# Side-chain swaps in a minibinder against eIF2B subunit beta

The target is metazoan translation initiation factor eIF2B subunit beta.

Target sequence: ENYHISWQDSRNRSETTLNNMPGADKETDLSERIEAFLADLKRGGSGTGPLRGSGEMARETTALLRRITAQARWSSAGDLMEIIRNEGRRMTAAQPSETTVGNMVRRVLKIIREEYARSRGSSEETDQQESLHKLLTSGGLSEENFRQHFASLKANVIEAINELLTELEGTTDNIAMQALEHIHSNEVIMTIGRSRTVEAFLKDAARKRKFHVIVAECAPFCQGHEMATSLSKAGIETTVIADAAIFAVMSRVNKVIIGTQTVLANGGLRAVNGTHTLALAAKHHSTPLIVCAPMFKLSPQFPNEEEIFHKFVSPHEVLPFTEGEILSKVNVHCPVFDYVPPELITLFISNIGGNAPSYIYRLMSELYHPEDHEL

Starting binder sequence: GRRRRFERAFDEFFERVERRIEREGIPSRRAFLIRFRVHYLRRLIKSFIENNDISLEAFRESLEELFDELFR

Computed backbone of the complex, before any changes:
């Protein structure tokens, strides 16, 4: 408590003094903001127990990338893209489990590519078949090195990033407004832990439907308790269960609606611990599993990548200090995330609509350029 | 119309791509990259066809070249 307060006050005071001094270097201020963001990432990403949600992470990342675009020194799109890639690699290294950061970097790289192409205009070709061949083999751009300077490029890229920020701010509402198509009165709906997107989805449906929600608590952080409290305050009939009761209760459930940390390239999920068990129980009872996932959670990563299961929490989140004898005799393992295979998922609901897991590659092709899958 | 014929030709091409992936048991990562690239190009091809007067025959020939590249 005292350590955190003292550190925060000292840092805020120093930044204010520097910003008020005549002649402060804007490039130095930019570097300090980048380093502060990297430091925040090293302390933790979004998810169970983190300091902030994934929506806030997406917006903050995008806003930082906008500031880099506005304040860094660059003259060509190629220069800007390399700067953005370098910072994206640093951000990813700072918190590999936070896939939202890399996703926003990829979105901004695609914006830069598209605004450059718009500024350059169409290439005139005398042979239309040769033009089509180049399109098909080059992914839509000639082997361009992005070196031509356009005076309007910076402003156009910033405007497009502002449009992306507006999209991000509307994401939860756009998902929530679809709820009435999927939730009917007298249904029993199960969810796990706390997802602000699912919370908004259920609350929107409750404006016109009366239904029951069962919340698996999601040990050890038990964020499902906060979820259940929030739903109950909105007038939704809510029951909390232990995670171990999921199978026992599933036969009474009409559909399962959950959030996710990441939607993977194969259509699978990286979600809070316990979600795979929930998905298996749903499949066993032929209960549909619906995933509410903003488009920014789609990542071109695969389930076997090294960092997927590397995030663990303290043994004391599973066994408190009062269990000291057990802690001295056994290893305690507390994974934060769980993998859910795509075959267990019925439907994704994103801010642009519903899709089966088999079409995730199509959604990703609208977000990202093929060359930007690896930063 | 002309747009419908080109869209049908692309849909037939995509079905061939899917059949080849399934028949040969192409690994999940490679299959994703192939599908991603094909669908990324779909949007660009739509724009190209609207703005250029290329024949359906030439379009199909170019799709055959792409198919060979994807599975090389």
């Amino acid at each position: 408590e005292n350590y955190h307060i003292s550190w925060q006050d000292s840092r805020n005071r120093s930044e204010t003094t520097l910003n008020n001094m005549p002649g402060a270097d804007k490039e130095t201020d930019l570097s300090e903001r980048i380093e502060a963001f990297l430091a925040d990432l090293k302390r933790g990403g979004s998810g169970t127990g983190p300091l902030r949600g994934s929506g806030e992470m997406a917006r903050e990342t995008t806003a930082l990338l906008r500031r880099i675009t506005a304040q860094a020194r660059w003259s060509s799109a190629g220069d800007l893209m390399e700067i953005i890639r370098n910072e994206g690699r640093r951000m990813t290294a700072a918190q590999p489990s936070e896939t939202t950061v890399g996703n926003m970097v990829r979105r901004v790289l695609k914006i830069i590519r598209e605004e450059y192409a718009r500024s350059r205009g169409s290439s005139e070709e005398t042979d239309q078949q040769e033009s089509l061949h180049k399109l098909l083999t080059s992914g839509g751009l000639s082997e361009e090195n992005f070196r031509q300077h356009f005076a309007s490029l910076k402003a156009n890229v910033i405007e497009a990033i502002n449009e992306l920020l507006t999209e991000l701010e509307g994401t939860t509402d756009n998902i929530a407004m679809q709820a009435l198509e999927h939730i009917h009165s007298n249904e029993v709906i199960m969810t796990i832990g706390r997802s602000r997107t699912v919370e908004a989805f259920l609350k929107d449906a409750a404006r016109k439907r009366k239904f029951h929600v069962i919340v698996a608590e999601c040990a050890p952080f038990c964020q499902g308790h906060e979820m259940a409290t929030s739903l109950s305050k909105a007038g939704i009939e809510t029951t909390v269960i232990a995670d171990a009761a999921i199978f026992a209760v599933m036969s009474r459930v009409n559909k399962v609606i959950i959030g996710t940390q990441t939607v993977l390239a194969n259509g699978g999920l990286r979600a809070v611990n316990g979600t795979h068990t929930l998905a298996l129980a749903a499949k066993h009872h032929s209960t549909p599993l619906i995933v509410c996932a903003p488009m920014f959670k789609l990542s071109p990563q695969f389930p076997n990548e090294e960092e997927i299961f590397h995030k663990f929490v303290s043994p004391h989140e599973v066994l408190p200090f009062t269990e000291g004898e057990i802690l001295s005799k056994v290893n305690v393992h507390c994974p934060v995330f769980d993998y859910v295979p795509p075959e267990l998922i019925t439907l994704f609901i994103s801010n642009i609509g519903g899709n089966a897991p088999s079409y995730i590659y199509r959604l990703m092709s609208e977000l990202y350029h093929p060359e930007d899958h690896e930063l | 119309g002309r747009r419908r014929r080109f869209e049908r030709a692309f849909d037939e091409f995509f079905e061939r791509v899917e059949r080849r992936i399934e028949r040969e048991g192409i690994p999940s990562r490679r299959a994703f990259l192939i599908r991603f690239r094909v669908h990324y190009l779909r949007r660009l091809i739509k724009s190209f066809i609207e703005n250029n007067d290329i024949s359906l025959e030439a379009f199909r020939e170019s799709l055959e070249e792409l198919f060979d590249e994807l599975f090389r």

All structures here are predicted, and the binding outcomes are scored from their interfaces rather than measured.

(1) The first mutant is Arg29→Lys/Leu41→Arg/Leu63→Ala, with the starting binder as the reference. Arg29 rests on target Phe302 and forms a salt bridge with Glu374. Leu41 meets target Leu136 and Gly139, while Leu63 only grazes Leu136. Computed binding goes down, and the mutant cannot be placed reliably on the target. A charge in the nonpolar surroundings of position 41 is a plausible cause, though the other swaps may contribute.

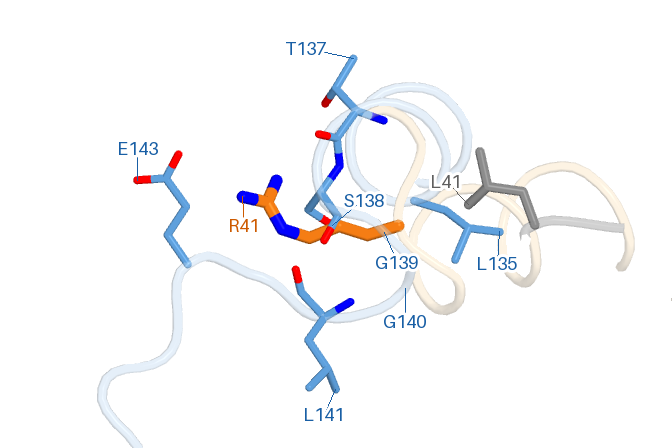
Leu41→Arg is overlaid on the reference pose, with the old side chain gray, the new one orange, and target residues including Leu135, Gly139 and Leu141 blue. Dashes in these pictures mark polar contacts in a single prediction; the description keeps to bonds found in a majority of the models.

(2) Phe32→Val/Arg35→Val shortens two side chains on binder helix 2. Both touch target Tyr361, and Phe32 also reaches target Ala265, Phe302, Met364 and His373. The mutant scores below the reference. Its binding mode is uncertain, but valine is probably too short to cover this largely aromatic patch, and it is a poor helix former.

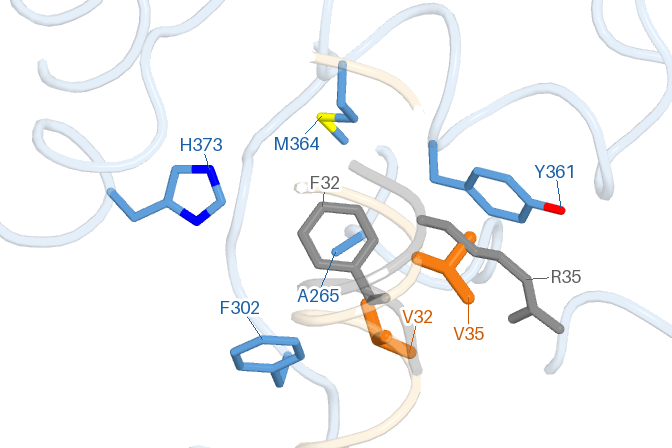
Phe32→Val/Arg35→Val is shown beside target Phe302, Tyr361 and Met364.

(3) Phe14→Trp/Phe36→Trp enlarges two rings. Phe14, on helix 1, contacts target Tyr361; Phe36, on helix 2, lies against target Met364, Ser365, Tyr368, His369, Pro370 and His373. This mutant is predicted to bind better and becomes the reference. Trp14 keeps the same partner, while Trp36 trades target His369 for Pro300. Elsewhere, binder Phe32 leaves target His373, and binder Arg37 loses its hydrogen bond to the target Leu136 backbone. Fuller packing by the indoles may outweigh these losses, although neither swap is tested alone.

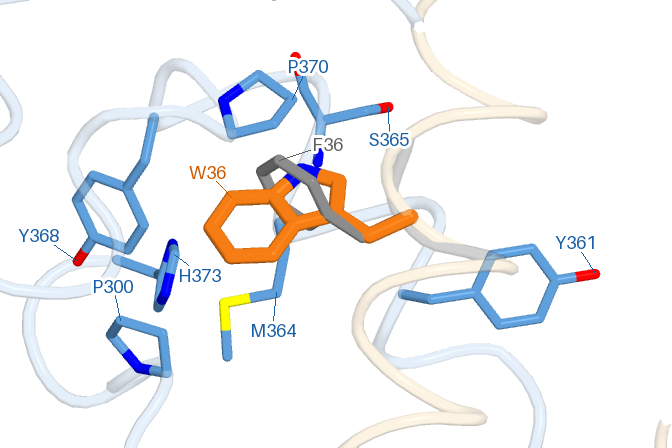
Phe36→Trp appears among target Pro300, Met364, Tyr368 and Pro370.

(4) In Phe32→Leu/Asn52→Lys, the old ring contacts target Ala265, Phe302, Tyr361 and Met364, and the loop asparagine touches target Gln128. The pair is predicted to destabilize the complex. No dependable arrangement emerges, so the cause is unclear; leucine may be a poor substitute for a flat ring between aromatic neighbors.

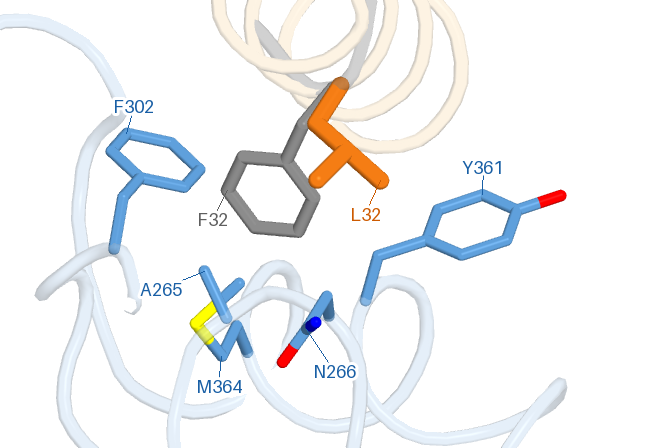
Phe32→Leu is drawn with target Ala265, Phe302, Tyr361 and Met364.

(5) Asn52→His/Ile54→Val alters the binder loop, where Asn52 meets target Gln128 and Ile54 meets target Leu132. Computed binding is essentially unchanged, and the reference stays. His52 retains the asparagine's contact, and Val54 touches target Gln128 and Gln129 as well as Leu132. The loop seems to tolerate modest changes without profiting from the added contacts.

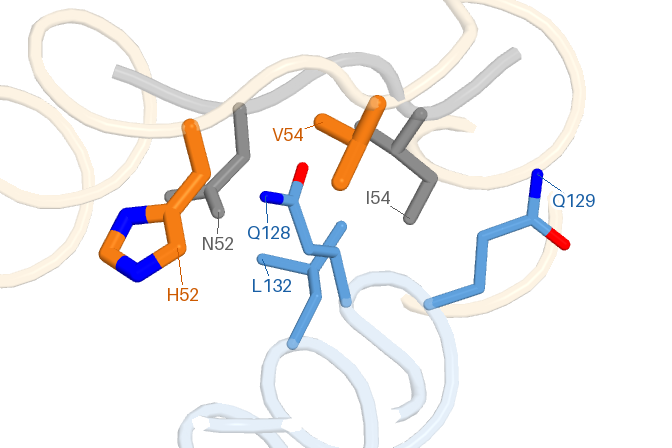
Asn52→His/Ile54→Val faces target Gln128, Gln129 and Leu132.

(6) Next comes Trp14→Val/Arg37→Ser/Tyr40→Ser. Trp14 leans on target Tyr361, Arg37 on target Leu141 and Pro370, and Tyr40 on target Ser365, His369 and Pro370. The mutant is inferior by the score, and its position on the target is unresolved. The short replacements probably cannot reach these surfaces, but the loss cannot be assigned to any single swap.

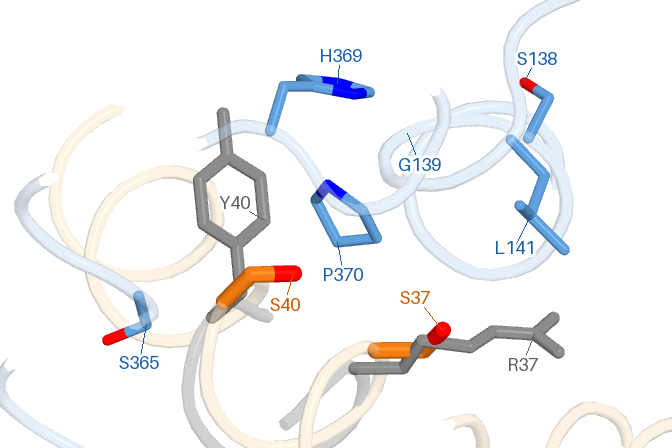
Arg37→Ser/Tyr40→Ser is shown near target Leu141, Ser365, His369 and Pro370.

(7) His39→Ala/Phe48→Tyr changes helix 2, where His39 contacts target Tyr361 and Arg362, and Phe48 contacts target Ser131 and Leu132. The mutant scores about level with the reference and is set aside. Ala39 keeps the histidine's partners, suggesting that a ring is unnecessary there. Tyr48 gives up target Ser131 but hydrogen bonds to the target Gln128 backbone, perhaps an even exchange.

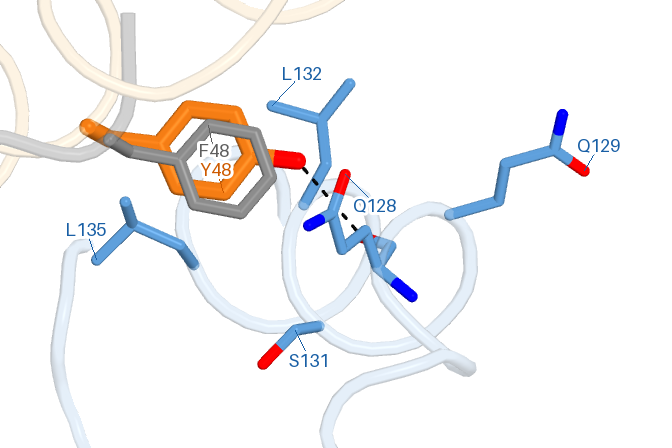
Phe48→Tyr sits alongside target Gln128, Ser131 and Leu132.

(8) Phe32→Leu/Trp36→Phe affects neighboring turns of helix 2. Phe32 occupies the patch around target Phe302 and Tyr361, while Trp36 spans target Pro300, Met364, Ser365, Tyr368, Pro370 and His373. Computed binding goes down sharply, and the model finds no trustworthy docking. Since the drop exceeds that of mutant 4, which also carries Leu32, these adjacent rings may jointly anchor the helix.

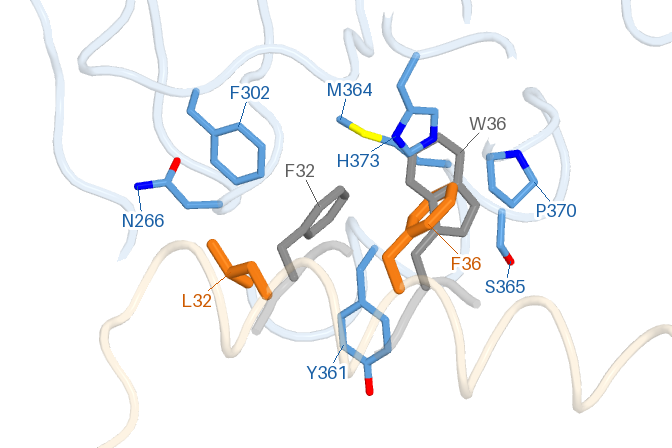
Phe32→Leu/Trp36→Phe is pictured with target Phe302, Tyr361, Met364 and Pro370.

(9) Phe32→Leu/Tyr40→Ser combines the same swap at position 32 with removal of the ring that meets target Ser365, His369 and Pro370. The mutant is predicted to bind worse. Leu32 holds only target Phe302, losing Ala265, Tyr361 and Met364, and Ser40 holds only target Pro370. Thinner packing at both sites is the likely reason.

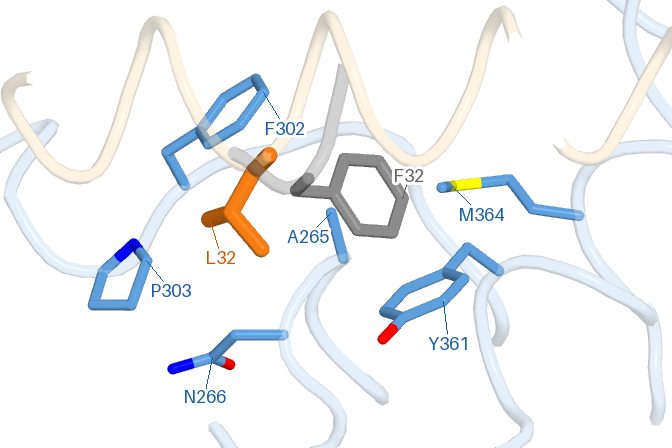
Phe32→Leu is viewed with target Ala265, Phe302, Pro303 and Tyr361.

(10) Arg43→Glu/Leu66→Phe reverses a helix 2 charge near the similarly positive target Lys110 and enlarges a helix 3 residue touching target Leu136. The score hardly moves, so neither swap is kept. Glu43 finds no lasting partner, Phe66 still meets target Leu136, and binder Arg29 loses a salt bridge to target Glu305. That loss may cancel any relief of charge repulsion.

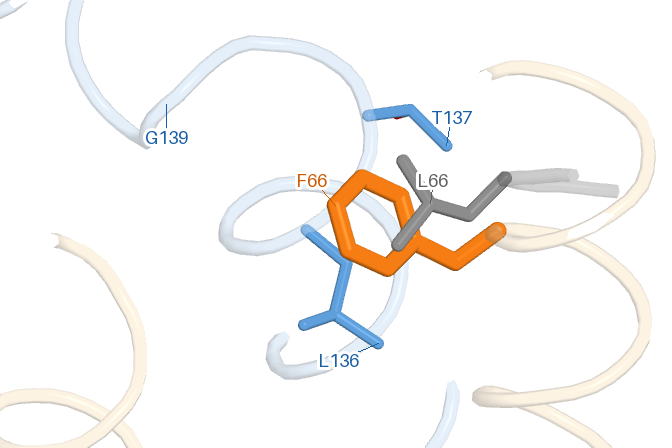
Leu66→Phe appears next to target Leu136, Thr137 and Gly139.

(11) Trp14→Met/Glu65→Ala replaces the indole resting on target Tyr361 and a helix 3 glutamate that hydrogen bonds to target His133. Predicted binding stays about the same, and the reference is retained. Met14 has no persistent target contact, and Ala65 merely brushes target His133. Both original interactions therefore seem dispensable, which points indirectly to Trp36 in explaining mutant 3.

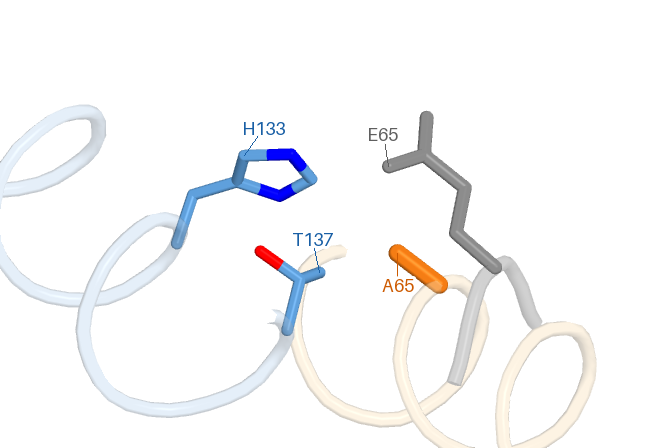
Glu65→Ala is drawn opposite target His133 and Thr137.

(12) Phe32→Leu/Glu69→His exchanges the ring in the target's Phe302 and Tyr361 patch, along with a helix 3 residue that only skims target Thr137. This mutant scores below the reference. His69 remains just as peripheral, whereas Leu32 keeps target Ala265 and Phe302 but loses Tyr361 and Met364. The missing ring is the likelier cause, consistent with mutants 2, 4, 8 and 9.

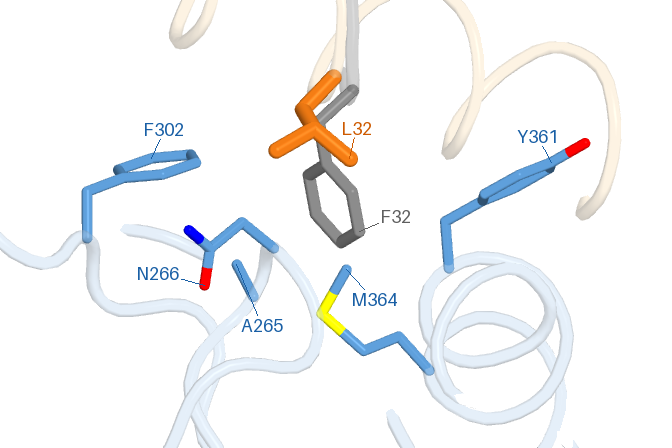
Phe32→Leu is set against target Ala265, Asn266, Phe302, Tyr361 and Met364.

(13) Leu33→Met/Glu65→Arg/Glu69→Leu involves helices 2 and 3. Leu33 touches target His373, Glu65 hydrogen bonds to target His133, and Glu69 scarcely reaches target Thr137. The swaps are predicted to stabilize the complex, and all enter the reference. Met33 keeps the leucine's partner, Arg65 both hydrogen bonds to and lies against target His133, and Leu69 meets target Leu141. Binder Trp36 also gains a hydrogen bond to the target Tyr368 backbone, and binder Arg43 a salt bridge to target Glu114. Added packing and these indirect gains may share the credit.

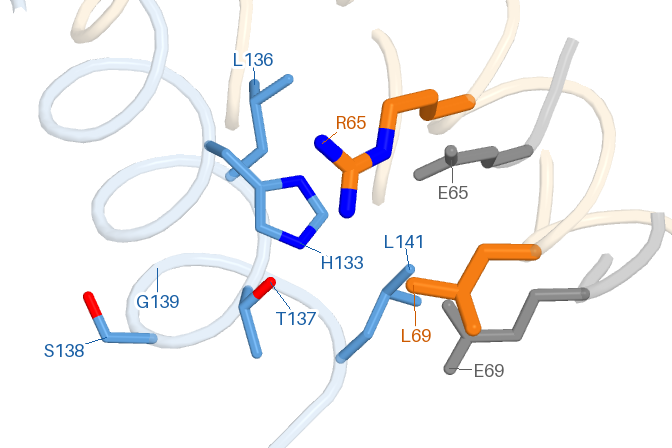
Glu65→Arg/Glu69→Leu is shown with target His133, Thr137 and Leu141.

(14) In Leu41→Val/Ser62→Glu, the old leucine contacts target Leu136 and Gly139, and the helix 3 serine contacts target Leu132. Computed binding goes up, making this mutant the reference. Glu62 keeps the serine's contact and hydrogen bonds to target Gln129 and His133. Val41 retains target Leu136, while target Gly139 now touches binder Tyr40 and forms a backbone hydrogen bond with binder Arg37. Binder Arg43 takes over target Ser365 from Tyr40. Glutamate probably reaches polar partners that serine cannot, and the smaller valine may let the target loop settle closer.

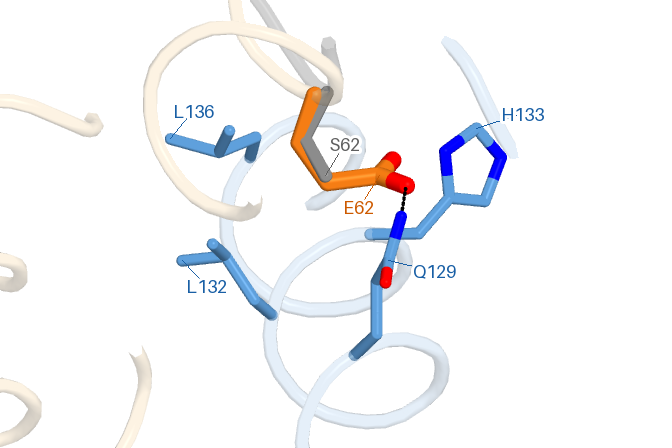
Ser62→Glu faces target Gln129, Leu132, His133 and Leu136.

(15) Ser28→Glu/Ile45→Leu lies on helix 2, where Ser28 lightly touches target Phe302 and Ile45 contacts target Leu136. The mutant is superior by the score, and both swaps are kept. Glu28 rests against target Phe302, and Leu45 spans target Leu135 and Leu136. Binder Val41 also picks up target Leu135, and binder Ile54 target Gln128. Better coverage of the hydrophobic surfaces may explain the gain, as may the greater helix propensity of both new residues.

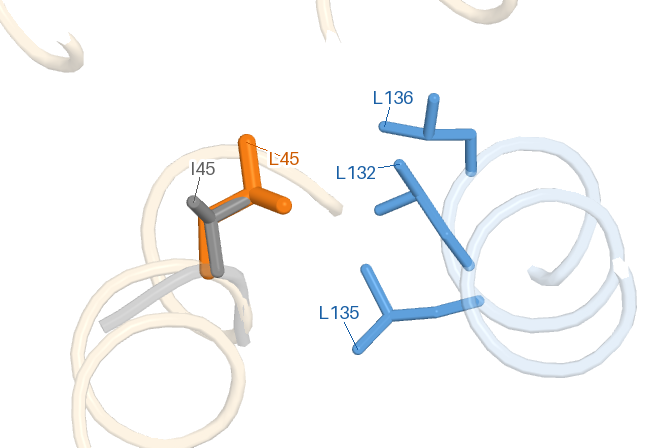
Ile45→Leu is pictured beside target Leu132, Leu135 and Leu136.

Mutant 15 is the best design overall and is predicted to bind far better than the starting binder. It carries Phe14→Trp/Ser28→Glu/Leu33→Met/Phe36→Trp/Leu41→Val/Ile45→Leu/Ser62→Glu/Glu65→Arg/Glu69→Leu, and its interface is modelled with confidence.

Final binder sequence: GRRRRFERAFDEFWERVERRIEREGIPERRAFMIRWRVHYVRRLLKSFIENNDISLEAFREELERLFDLLFR

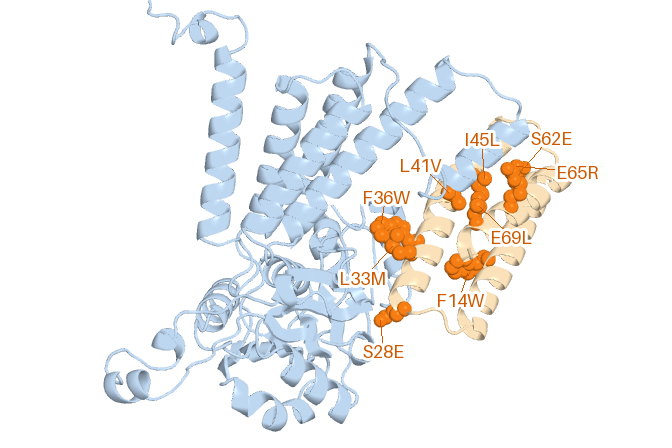
The whole final complex shows the target in pale blue and the binder in pale orange, with side chains that differ from the start as orange spheres.

The predictions favor large aromatic side chains on binder helix 2: phenylalanine at 32 against target Phe302, Tyr361 and Met364, and tryptophan at 36 against target Pro300 and the stretch from Met364 to His373. Binder Arg37 and Tyr40 appear to supply the reach needed for the target loops around Gly139 and Pro370. The target helix bearing Leu132, Leu135 and Leu136 is best matched by nonpolar binder residues such as Val41, Leu45 and Phe48, while its polar Gln129 and His133 suit hydrogen-bonding partners such as binder Glu62 and Arg65. Binder positions 14, 39 and 66 and the loop look more permissive.

The scores argue against shrinking binder positions 32, 36, 37 or 40, and possibly against a charge at 41. Because every mutant combines swaps, these preferences remain inferences. The best supported is to keep the ring at position 32, since every mutant lacking it is predicted to bind worse.